# Substitutions in a nanobody facing the β-sheet surface of ribosomal protein bS6

The target was small ribosomal subunit protein bS6 from Candidatus Collierbacteria, and the binder was a nanobody. The site is chemically mixed. Strands of the target present acidic side chains, lysines and an arginine close to a tryptophan, a tyrosine and several aliphatic residues. A binder must therefore answer charge with opposite charge while also covering greasy surface, often with neighbouring residues of the same loop. All structures and all binding outcomes below were computed by structure prediction; none was measured.

Target sequence: METQYELIALFPTKMNDIMAEKTLADLSKASKFKVVEVDKWGIKQLAYPIKKETKAYYLRLVIEGGDTKTLANSLKLDESLLRHLLVKSDAKVPAKKAVKVGKETK

Starting nanobody sequence: QVQLVQSGGGLVQAGGSLRLSCAASVRLSSFSMMGWYRQAPGKQRELVADIIRGGILAYADSGKGRFTISRDNAKNTVYLQMNRLKPEDTAVYYCHAKYRGAGGASAWGQGTQVTVSS

A model of the two together, with the target as the first chain:
Amino acid sequence: METQYELIALFPTKMNDIMAEKTLADLSKASKFKVVEVDKWGIKQLAYPIKKETKAYYLRLVIEGGDTKTLANSLKLDESLLRHLLVKSDAKVPAKKAVKVGKETK
Amino acid sequence: QVQLVQSGGGLVQAGGSLRLSCAASVRLSSFSMMGWYRQAPGKQRELVADIIRGGILAYADSGKGRFTISRDNAKNTVYLQMNRLKPEDTAVYYCHAKYRGAGGASAWGQGTQVTVSS
């Protein structure tokens, strides 16, 4: 059972959302993480500016199995991010036993 | 099963203030995000404010400068302080939380009516 981590990153709103997702996925995979889940939280207005930006594109990943020290260093050096948060996931998170509603049935 | 129990709300004159509360049945550290949404008649549910782990706050333009989201971890409670209320703030307000693990579900409070009279 691999240790899971939650990675939340904030990008400038002028950055393409596809490129933001690729950036995080590539950094995670280069640090030997498997990407388990991607949540596109969208554009939000920040309470305080970050690097002079008043809005940010929020992207959340759940990742597992990699080298967190290597990833944290890579994230600090990546100038395309406004902010990142890398936190170990709680193994006791209650999982919803919902049957996945079929996405986009016609 | 997490429960989010809301309190507060009601009728207030324009310019007044209200404080909404949302008590969770689990520690707030279980969530990657908590926040408040609102839905006015005939409109889609919209974000009002949220807070993510690490304390980063976001507000919708409509309430920025007037609304403040906060939390009390000892009471497992999230608050929305709403000042200088306007009639256009009239809506049902919902507390929301998302669990921080993979496949984590969202939980929603029952909704609280806020009515602002002119």

Numbering is sequential along each chain shown. In the starting model, the binder's CDR2 covered target residues Ile8, Trp41 and Tyr58 with Ile52, and paired Asp50 with the target's Lys44. Its CDR3 set Lys98 against the target's Asp39 and Arg100 against Asp90, while glycines in the same loop offered backbone hydrogen bonds. Each mutant was compared with the baseline, meaning the best design so far, and replaced it only if predicted to bind better.

## 1. I52F

This substitution exchanged an aliphatic side chain in CDR2 for a larger aromatic one. In the baseline, Ile52 lay against the target's Ile8, Trp41 and Tyr58.

The mutant was predicted to be strongly destabilized for binding, and the baseline stood. The model gave no reliable placement for Phe52, so no new contacts can be described. The greater bulk of phenylalanine may have suited this apolar patch poorly.

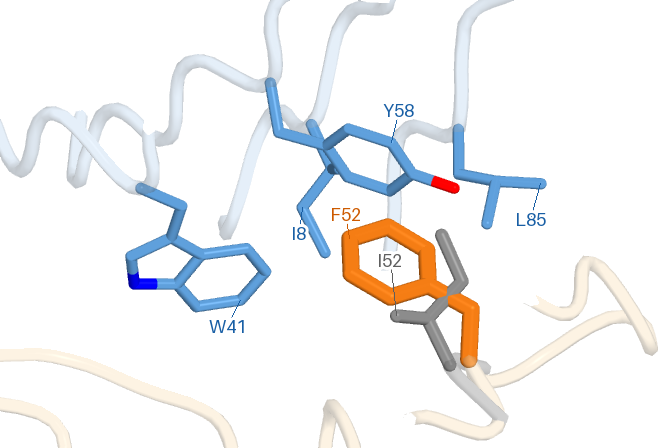
Close-up of I52F, with the old side chain in gray, the new one in orange and target residues Ile8, Trp41, Tyr58 and Leu85 in blue. In every panel, a dashed line is a polar contact in that particular model; the description keeps to bonds found in a majority of the models.

## 2. S32N

Ser32, in CDR1, hydrogen-bonded to the target's Glu6 and touched Trp41. The substitution put a larger polar side chain, an amide, in its place.

The S32N mutant was predicted to be a looser binder of the target than the baseline, which was kept. The position of Asn32 could not be modelled with confidence. Asparagine can also form hydrogen bonds, so loss of polarity does not explain the result; its extra size is a possible cause.

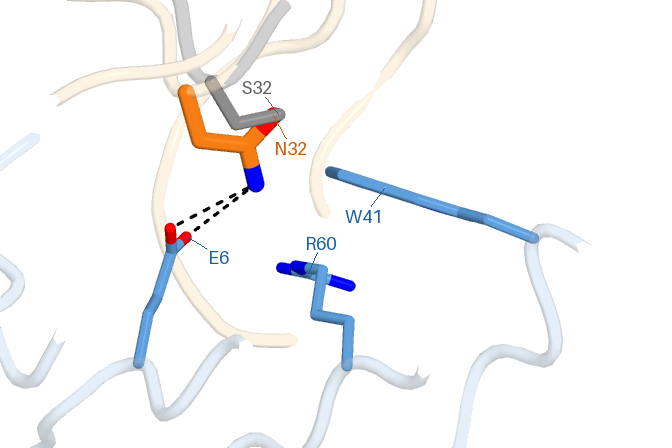
Close-up of S32N beside target residues Glu6, Trp41 and Arg60.

## 3. D50Y

Asp50 sits in CDR2, where it formed a salt bridge with the target's Lys44. The substitution replaced this acid with an uncharged aromatic residue.

Predicted binding to the target after D50Y was greatly reduced, tentatively, and the baseline was unchanged. The predicted pose was too uncertain to assign contacts to Tyr50. The likely reason is electrostatic, since tyrosine has no negative charge to offer the lysine.

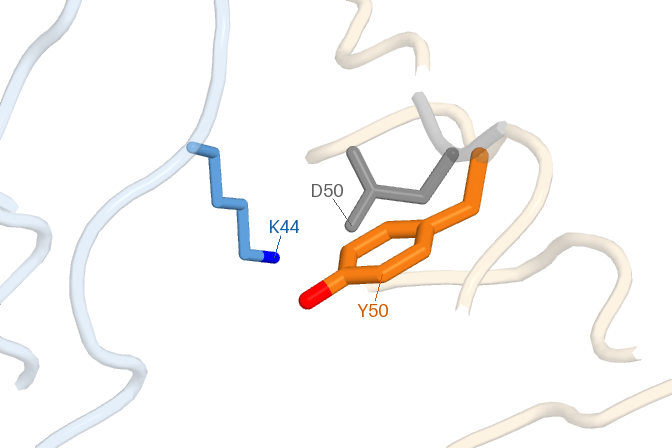
Close-up of D50Y, laid onto the earlier design's pose, with target residue Lys44.

## 4. M33R + I56L + Y99E

Three substitutions were made together. Met33 in CDR1 touched the target's Trp41, Ile56 in CDR2 lay against Leu10 and Arg83, and Tyr99 in CDR3 met Val93. The mutant carried a basic, an aliphatic and an acidic residue at these positions, respectively.

With all three in place, predicted affinity slipped, and the baseline was retained. None of the new side chains was placed reliably. Putting charge beside Trp41 and Val93 may have been unfavourable, but the trial cannot divide the loss among the substitutions.

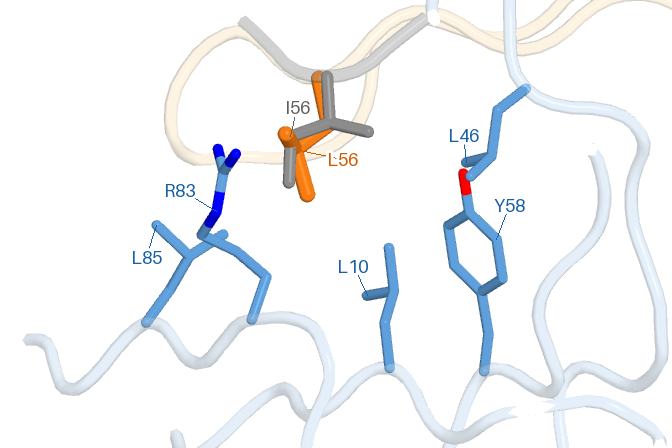
Close-up of I56L, laid onto the earlier design's pose, with target residues Leu10, Leu46, Tyr58, Arg83 and Leu85.

## 5. L57A

Leu57, in CDR2, made a backbone-to-backbone hydrogen bond with the target's Ala47 and also rested its side chain on that residue. The substitution cut the side chain down to a single methyl group.

This mutant was predicted to be stabilized for binding and became the new baseline. Ala57 kept the backbone hydrogen bond but lost the side-chain contact. Elsewhere, Arg100 of the binder no longer lay against the target's Asp90, though their salt bridge remained. These contacts do not explain the gain; they suggest only that the leucine side chain was dispensable.

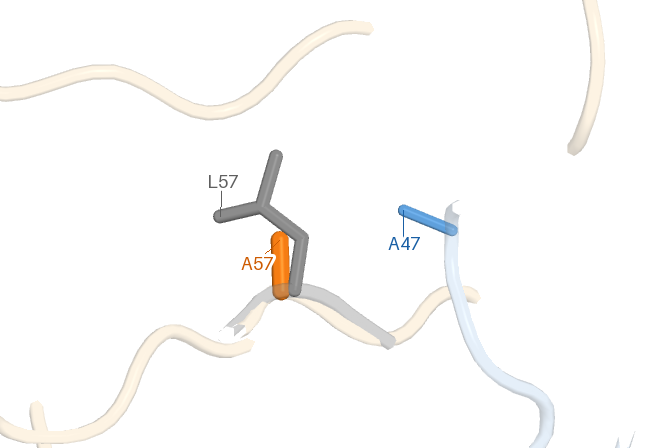
Close-up of L57A beside target residue Ala47.

## 6. A57L + R100Q + G101E

This mutant restored leucine at position 57 and changed two CDR3 residues. In the baseline, Ala57 held its backbone bond to the target's Ala47. Arg100 formed a salt bridge with Asp90, hydrogen-bonded to the backbone of Lys88 and touched Glu6 and Ala91, while its own backbone bonded to Arg60. Gly101 also made a backbone hydrogen bond to Arg60.

The triple mutant was predicted to be a looser binder than the baseline, which stood. The pose shifted. Leu57 regained its contact with Ala47, Gln100 kept the backbone bond to Arg60 and touched Ser89 and Asp90, and Glu101 made only slight contacts. The binder's Lys98 gained a salt bridge with Glu37 but left Trp41. Glutamine cannot replace arginine's charge opposite Asp90, a plausible contribution, although the three effects remain unseparated.

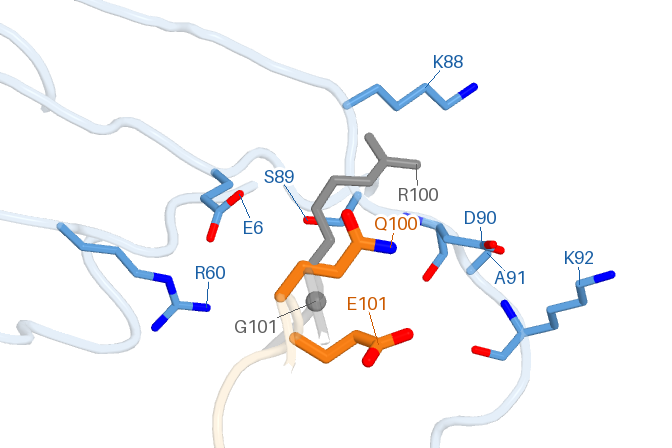
Close-up of R100Q + G101E with target residues Glu6, Arg60, Lys88, Ser89, Asp90, Ala91 and Lys92.

## 7. G103S

Gly103, in CDR3, gave a backbone hydrogen bond to the target's Glu37. The substitution added a small hydroxyl-bearing side chain.

Predicted binding after G103S was reduced, tentatively, so the baseline did not change. Ser103 had only marginal contact with Glu37 and Ala95, and the backbone bond was gone. Even a small side chain may have been enough to disturb that bond.

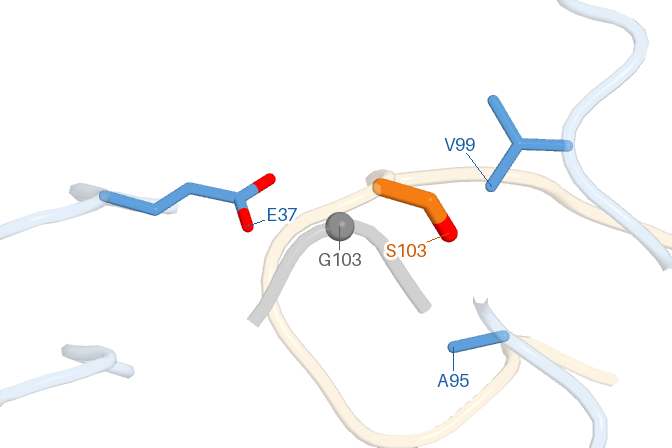
Close-up of G103S with target residues Glu37, Ala95 and Val99.

## 8. I52F + Y59F + S106T

Ile52 touched the target's Trp41 and Tyr58 in the current baseline. Tyr59, also in CDR2, formed a backbone-to-backbone hydrogen bond with Gln45 and lay against Ala47. Ser106 in CDR3 had slight contact with Val99. The mutant changed all three, adding an aromatic ring at 52, removing a hydroxyl at 59 and adding a methyl at 106.

Where these substitutions were made together, predicted affinity fell by a large margin, and the baseline was kept. No dependable contacts emerged for the new residues. The result agrees with the earlier loss from I52F alone, but the shares of Y59F and S106T are unknown.

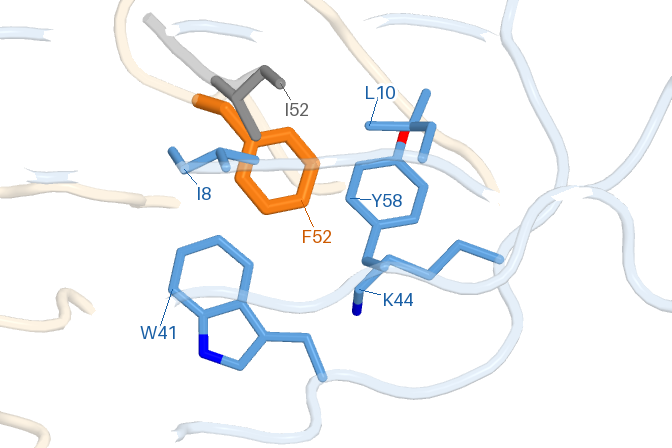
Close-up of I52F with target residues Ile8, Leu10, Trp41, Lys44 and Tyr58.

## 9. R53I + A102Y + A105Q

Arg53, in CDR2, had slight contact with the target's Glu6, Leu85 and Val87. In CDR3, Ala102 lay against Val62 and Ala105 against Val99. The mutant placed an aliphatic residue at 53, an aromatic at 102 and a polar amide at 105.

The triple mutant was predicted to be stabilized for binding and became the baseline. Ile53 settled on Leu85 and Val87, Tyr102 reached Val36 and Glu37, and Gln105 had no steady contact with the target. Gly101 gained a backbone hydrogen bond to Glu6. Better apolar matching at 53 and 102 is a reasonable inference, but no single substitution can be credited.

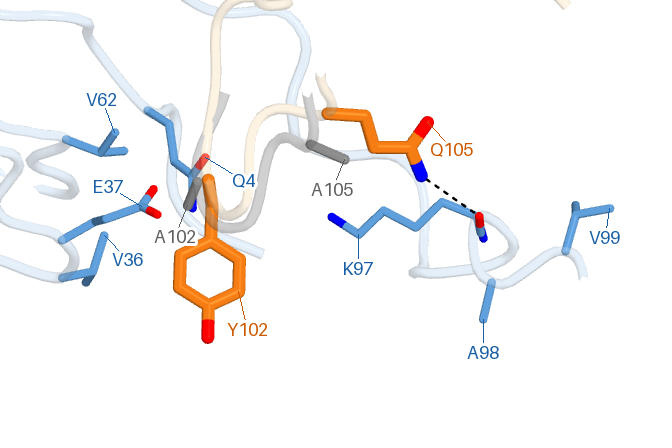
Close-up of A102Y + A105Q with target residues Gln4, Val36, Glu37, Val62, Lys97, Ala98 and Val99.

## 10. A58S

Ala58, in CDR2, touched the target's Lys44. The substitution introduced a hydroxyl with little change in size.

The A58S mutant was predicted to be a tighter binder of the target than the baseline, and it was carried forward. Ser58 touched the same lysine, so the listed contacts do not account for the gain. A more polar surface beside the charged Lys44 may have helped.

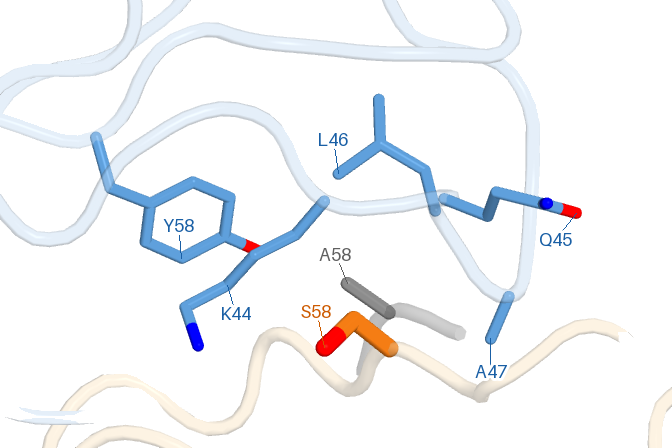
Close-up of A58S with target residues Lys44, Gln45, Leu46, Ala47 and Tyr58.

## 11. K98P

Lys98, in CDR3, formed a salt bridge with the target's Asp39 and lay against Trp41. The substitution replaced a long, positively charged side chain with a short, uncharged ring.

Predicted binding after K98P was greatly reduced, tentatively, and the baseline remained. Pro98 held no steady contact with the target. Arg100 lost its salt bridge with Asp90 and Tyr102 its contact with Val36, while Ser32 regained a hydrogen bond to Glu6. Proline lacks both the charge and the reach of lysine, which probably contributed.

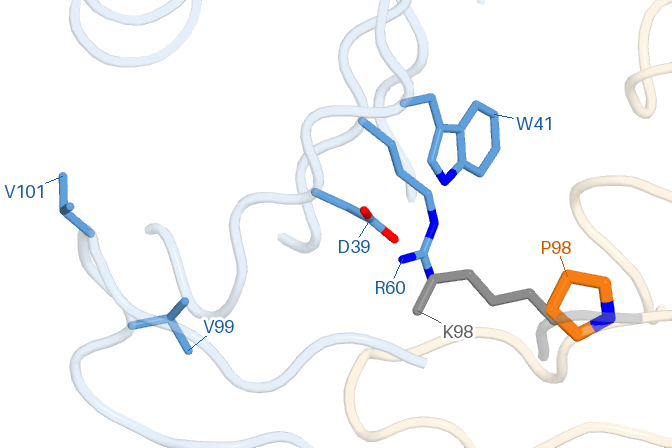
Close-up of K98P with target residues Asp39, Trp41, Arg60, Val99 and Val101.

## 12. G101T

Gly101, in CDR3, made backbone hydrogen bonds to the target's Glu6 and Arg60. The substitution gave this position a branched, polar side chain.

In the G101T mutant, predicted affinity slipped, and the baseline stood. Thr101 touched Ala91 but made neither backbone bond. Arg100 gained a salt bridge with Glu6 and a backbone bond to Arg60, while Tyr102 left Glu37. The added side chain may have been too large for the loop to keep its former contacts.

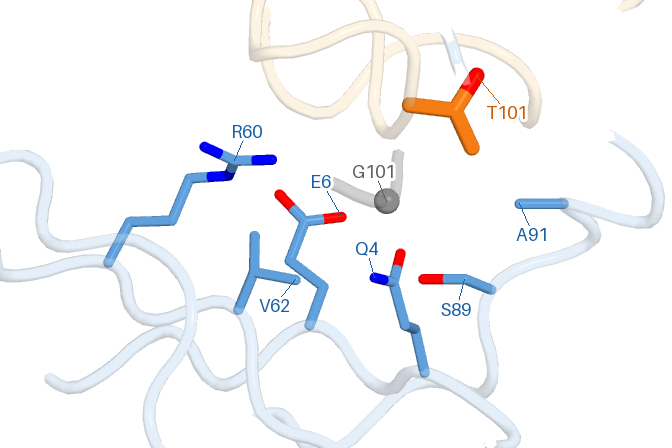
Close-up of G101T with target residues Gln4, Glu6, Arg60, Val62, Ser89 and Ala91.

## 13. G104D

Gly104, in CDR3, had only slight contact with the target's Glu37. The substitution added a negatively charged side chain near that acid.

The mutant was predicted to be about neutral for binding, and the baseline was not replaced. Asp104 likewise made only slight contact with Glu37. A position this loosely engaged probably has little influence, even when its charge changes.

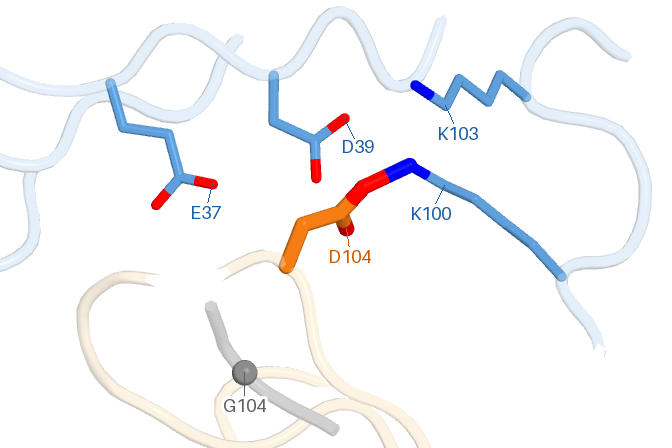
Close-up of G104D with target residues Glu37, Asp39, Lys100 and Lys103.

## 14. Y102I

Tyr102, in CDR3, lay against the target's Val36 and Glu37. The substitution exchanged its aromatic ring for a smaller aliphatic side chain.

The Y102I mutant was predicted to bind the target about as tightly as the baseline, which was retained. Ile102 touched Gln4 and Val36, while Lys98 lost its salt bridge with Asp39. Continued apolar contact with Val36 may explain why little changed overall.

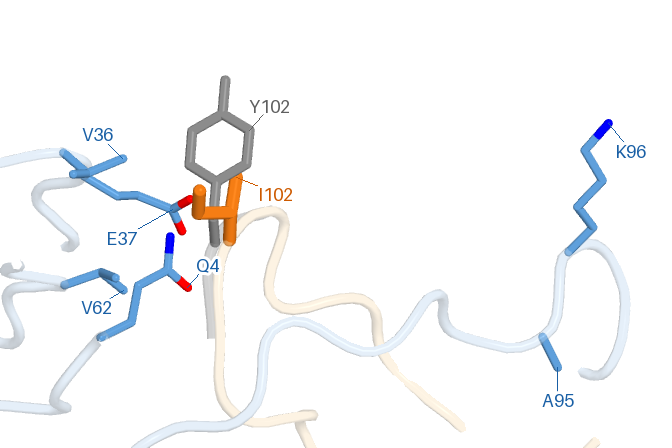
Close-up of Y102I with target residues Gln4, Val36, Glu37, Val62, Ala95 and Lys96.

## 15. G101Y

Gly101 still supplied its backbone hydrogen bonds to the target's Glu6 and Arg60. This substitution put a large aromatic side chain at the same CDR3 position.

Predicted binding after G101Y was greatly reduced, tentatively, leaving the baseline in place. The pose shifted and Tyr101 met Val93, but both backbone bonds from position 101 were lost. So were the salt bridges from Lys98 to Asp39 and from Arg100 to Asp90, although Arg100 gained one with Glu6. The bulk of tyrosine is the likely cause.

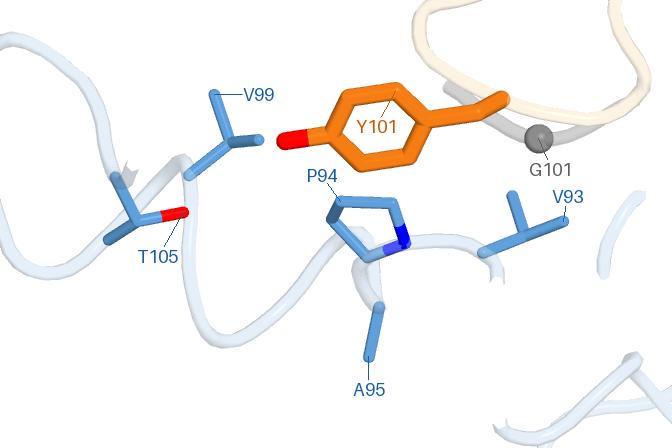
Close-up of G101Y, with the old binder laid onto the new pose, and target residues Val93, Pro94, Ala95, Val99 and Thr105.

## 16. D50W

Asp50 still paired with the target's Lys44 in the baseline. The substitution replaced the acid with a large, uncharged aromatic residue.

In the D50W mutant, predicted affinity fell by a large margin, and the baseline was kept. Trp50 had no trustworthy placement. As with tyrosine at this position, loss of the negative charge opposite Lys44 is the simplest inference.

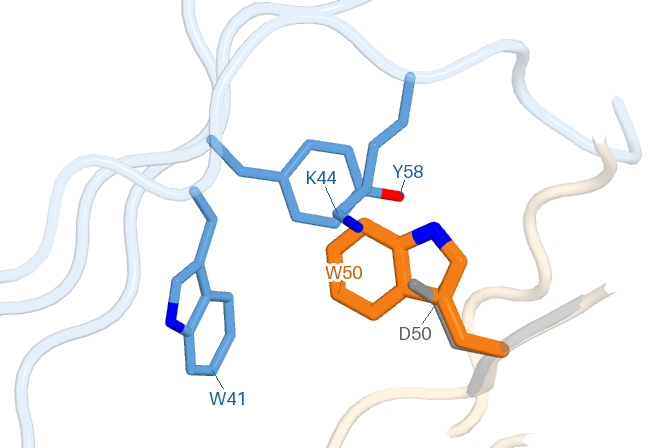
Close-up of D50W, laid onto the earlier design's pose, with target residues Trp41, Lys44 and Tyr58.

## The best design and what this target wants

The best design was the A58S mutant, which carried R53I, L57A, A58S, A102Y and A105Q relative to the start. It was predicted to bind far better than the starting nanobody, with moderate confidence in its interface.

Final nanobody sequence: QVQLVQSGGGLVQAGGSLRLSCAASVRLSSFSMMGWYRQAPGKQRELVADIIIGGIASYADSGKGRFTISRDNAKNTVYLQMNRLKPEDTAVYYCHAKYRGYGGQSAWGQGTQVTVSS

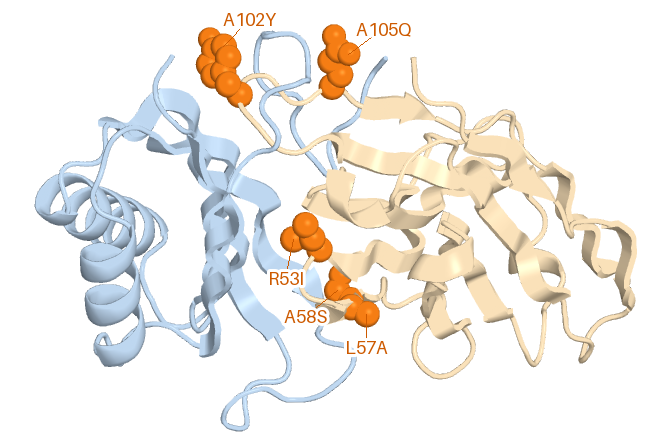
The whole final complex, with the target in pale blue, the binder in pale orange and the side chains that differ from the start shown as orange spheres.

The predictions favor an acid at binder position 50, facing the target's Lys44; both aromatic replacements were costly. They favor isoleucine at 52, against Trp41 and Tyr58, over the bulkier phenylalanine. At 57, a small alanine that keeps its backbone bond to Ala47 is enough, and serine at 58 is preferred to alanine beside Lys44.

In CDR3, lysine at 98 suits Asp39 and Trp41, and proline does not. The salt bridge alone may not be decisive, since Y102I lost it at little predicted cost. Glycine is favored at 101 and 103, where backbone bonds reach Glu6, Arg60 and Glu37; every side chain tried there accompanied a loss, though glutamate at 101 was tested only in company. Arginine at 100 fits Asp90, but its replacement was likewise never isolated.

Position 102 accepts tyrosine or isoleucine against Val36, and position 104 appears tolerant. An apolar residue at 53 looks promising near Leu85 and Val87, though its benefit was not separated from its partners'. Serine at 32 is preferred to asparagine. The main things to avoid are lost charge opposite Lys44 or Asp39, and added bulk at 52 or on the CDR3 glycines that bond through their backbone.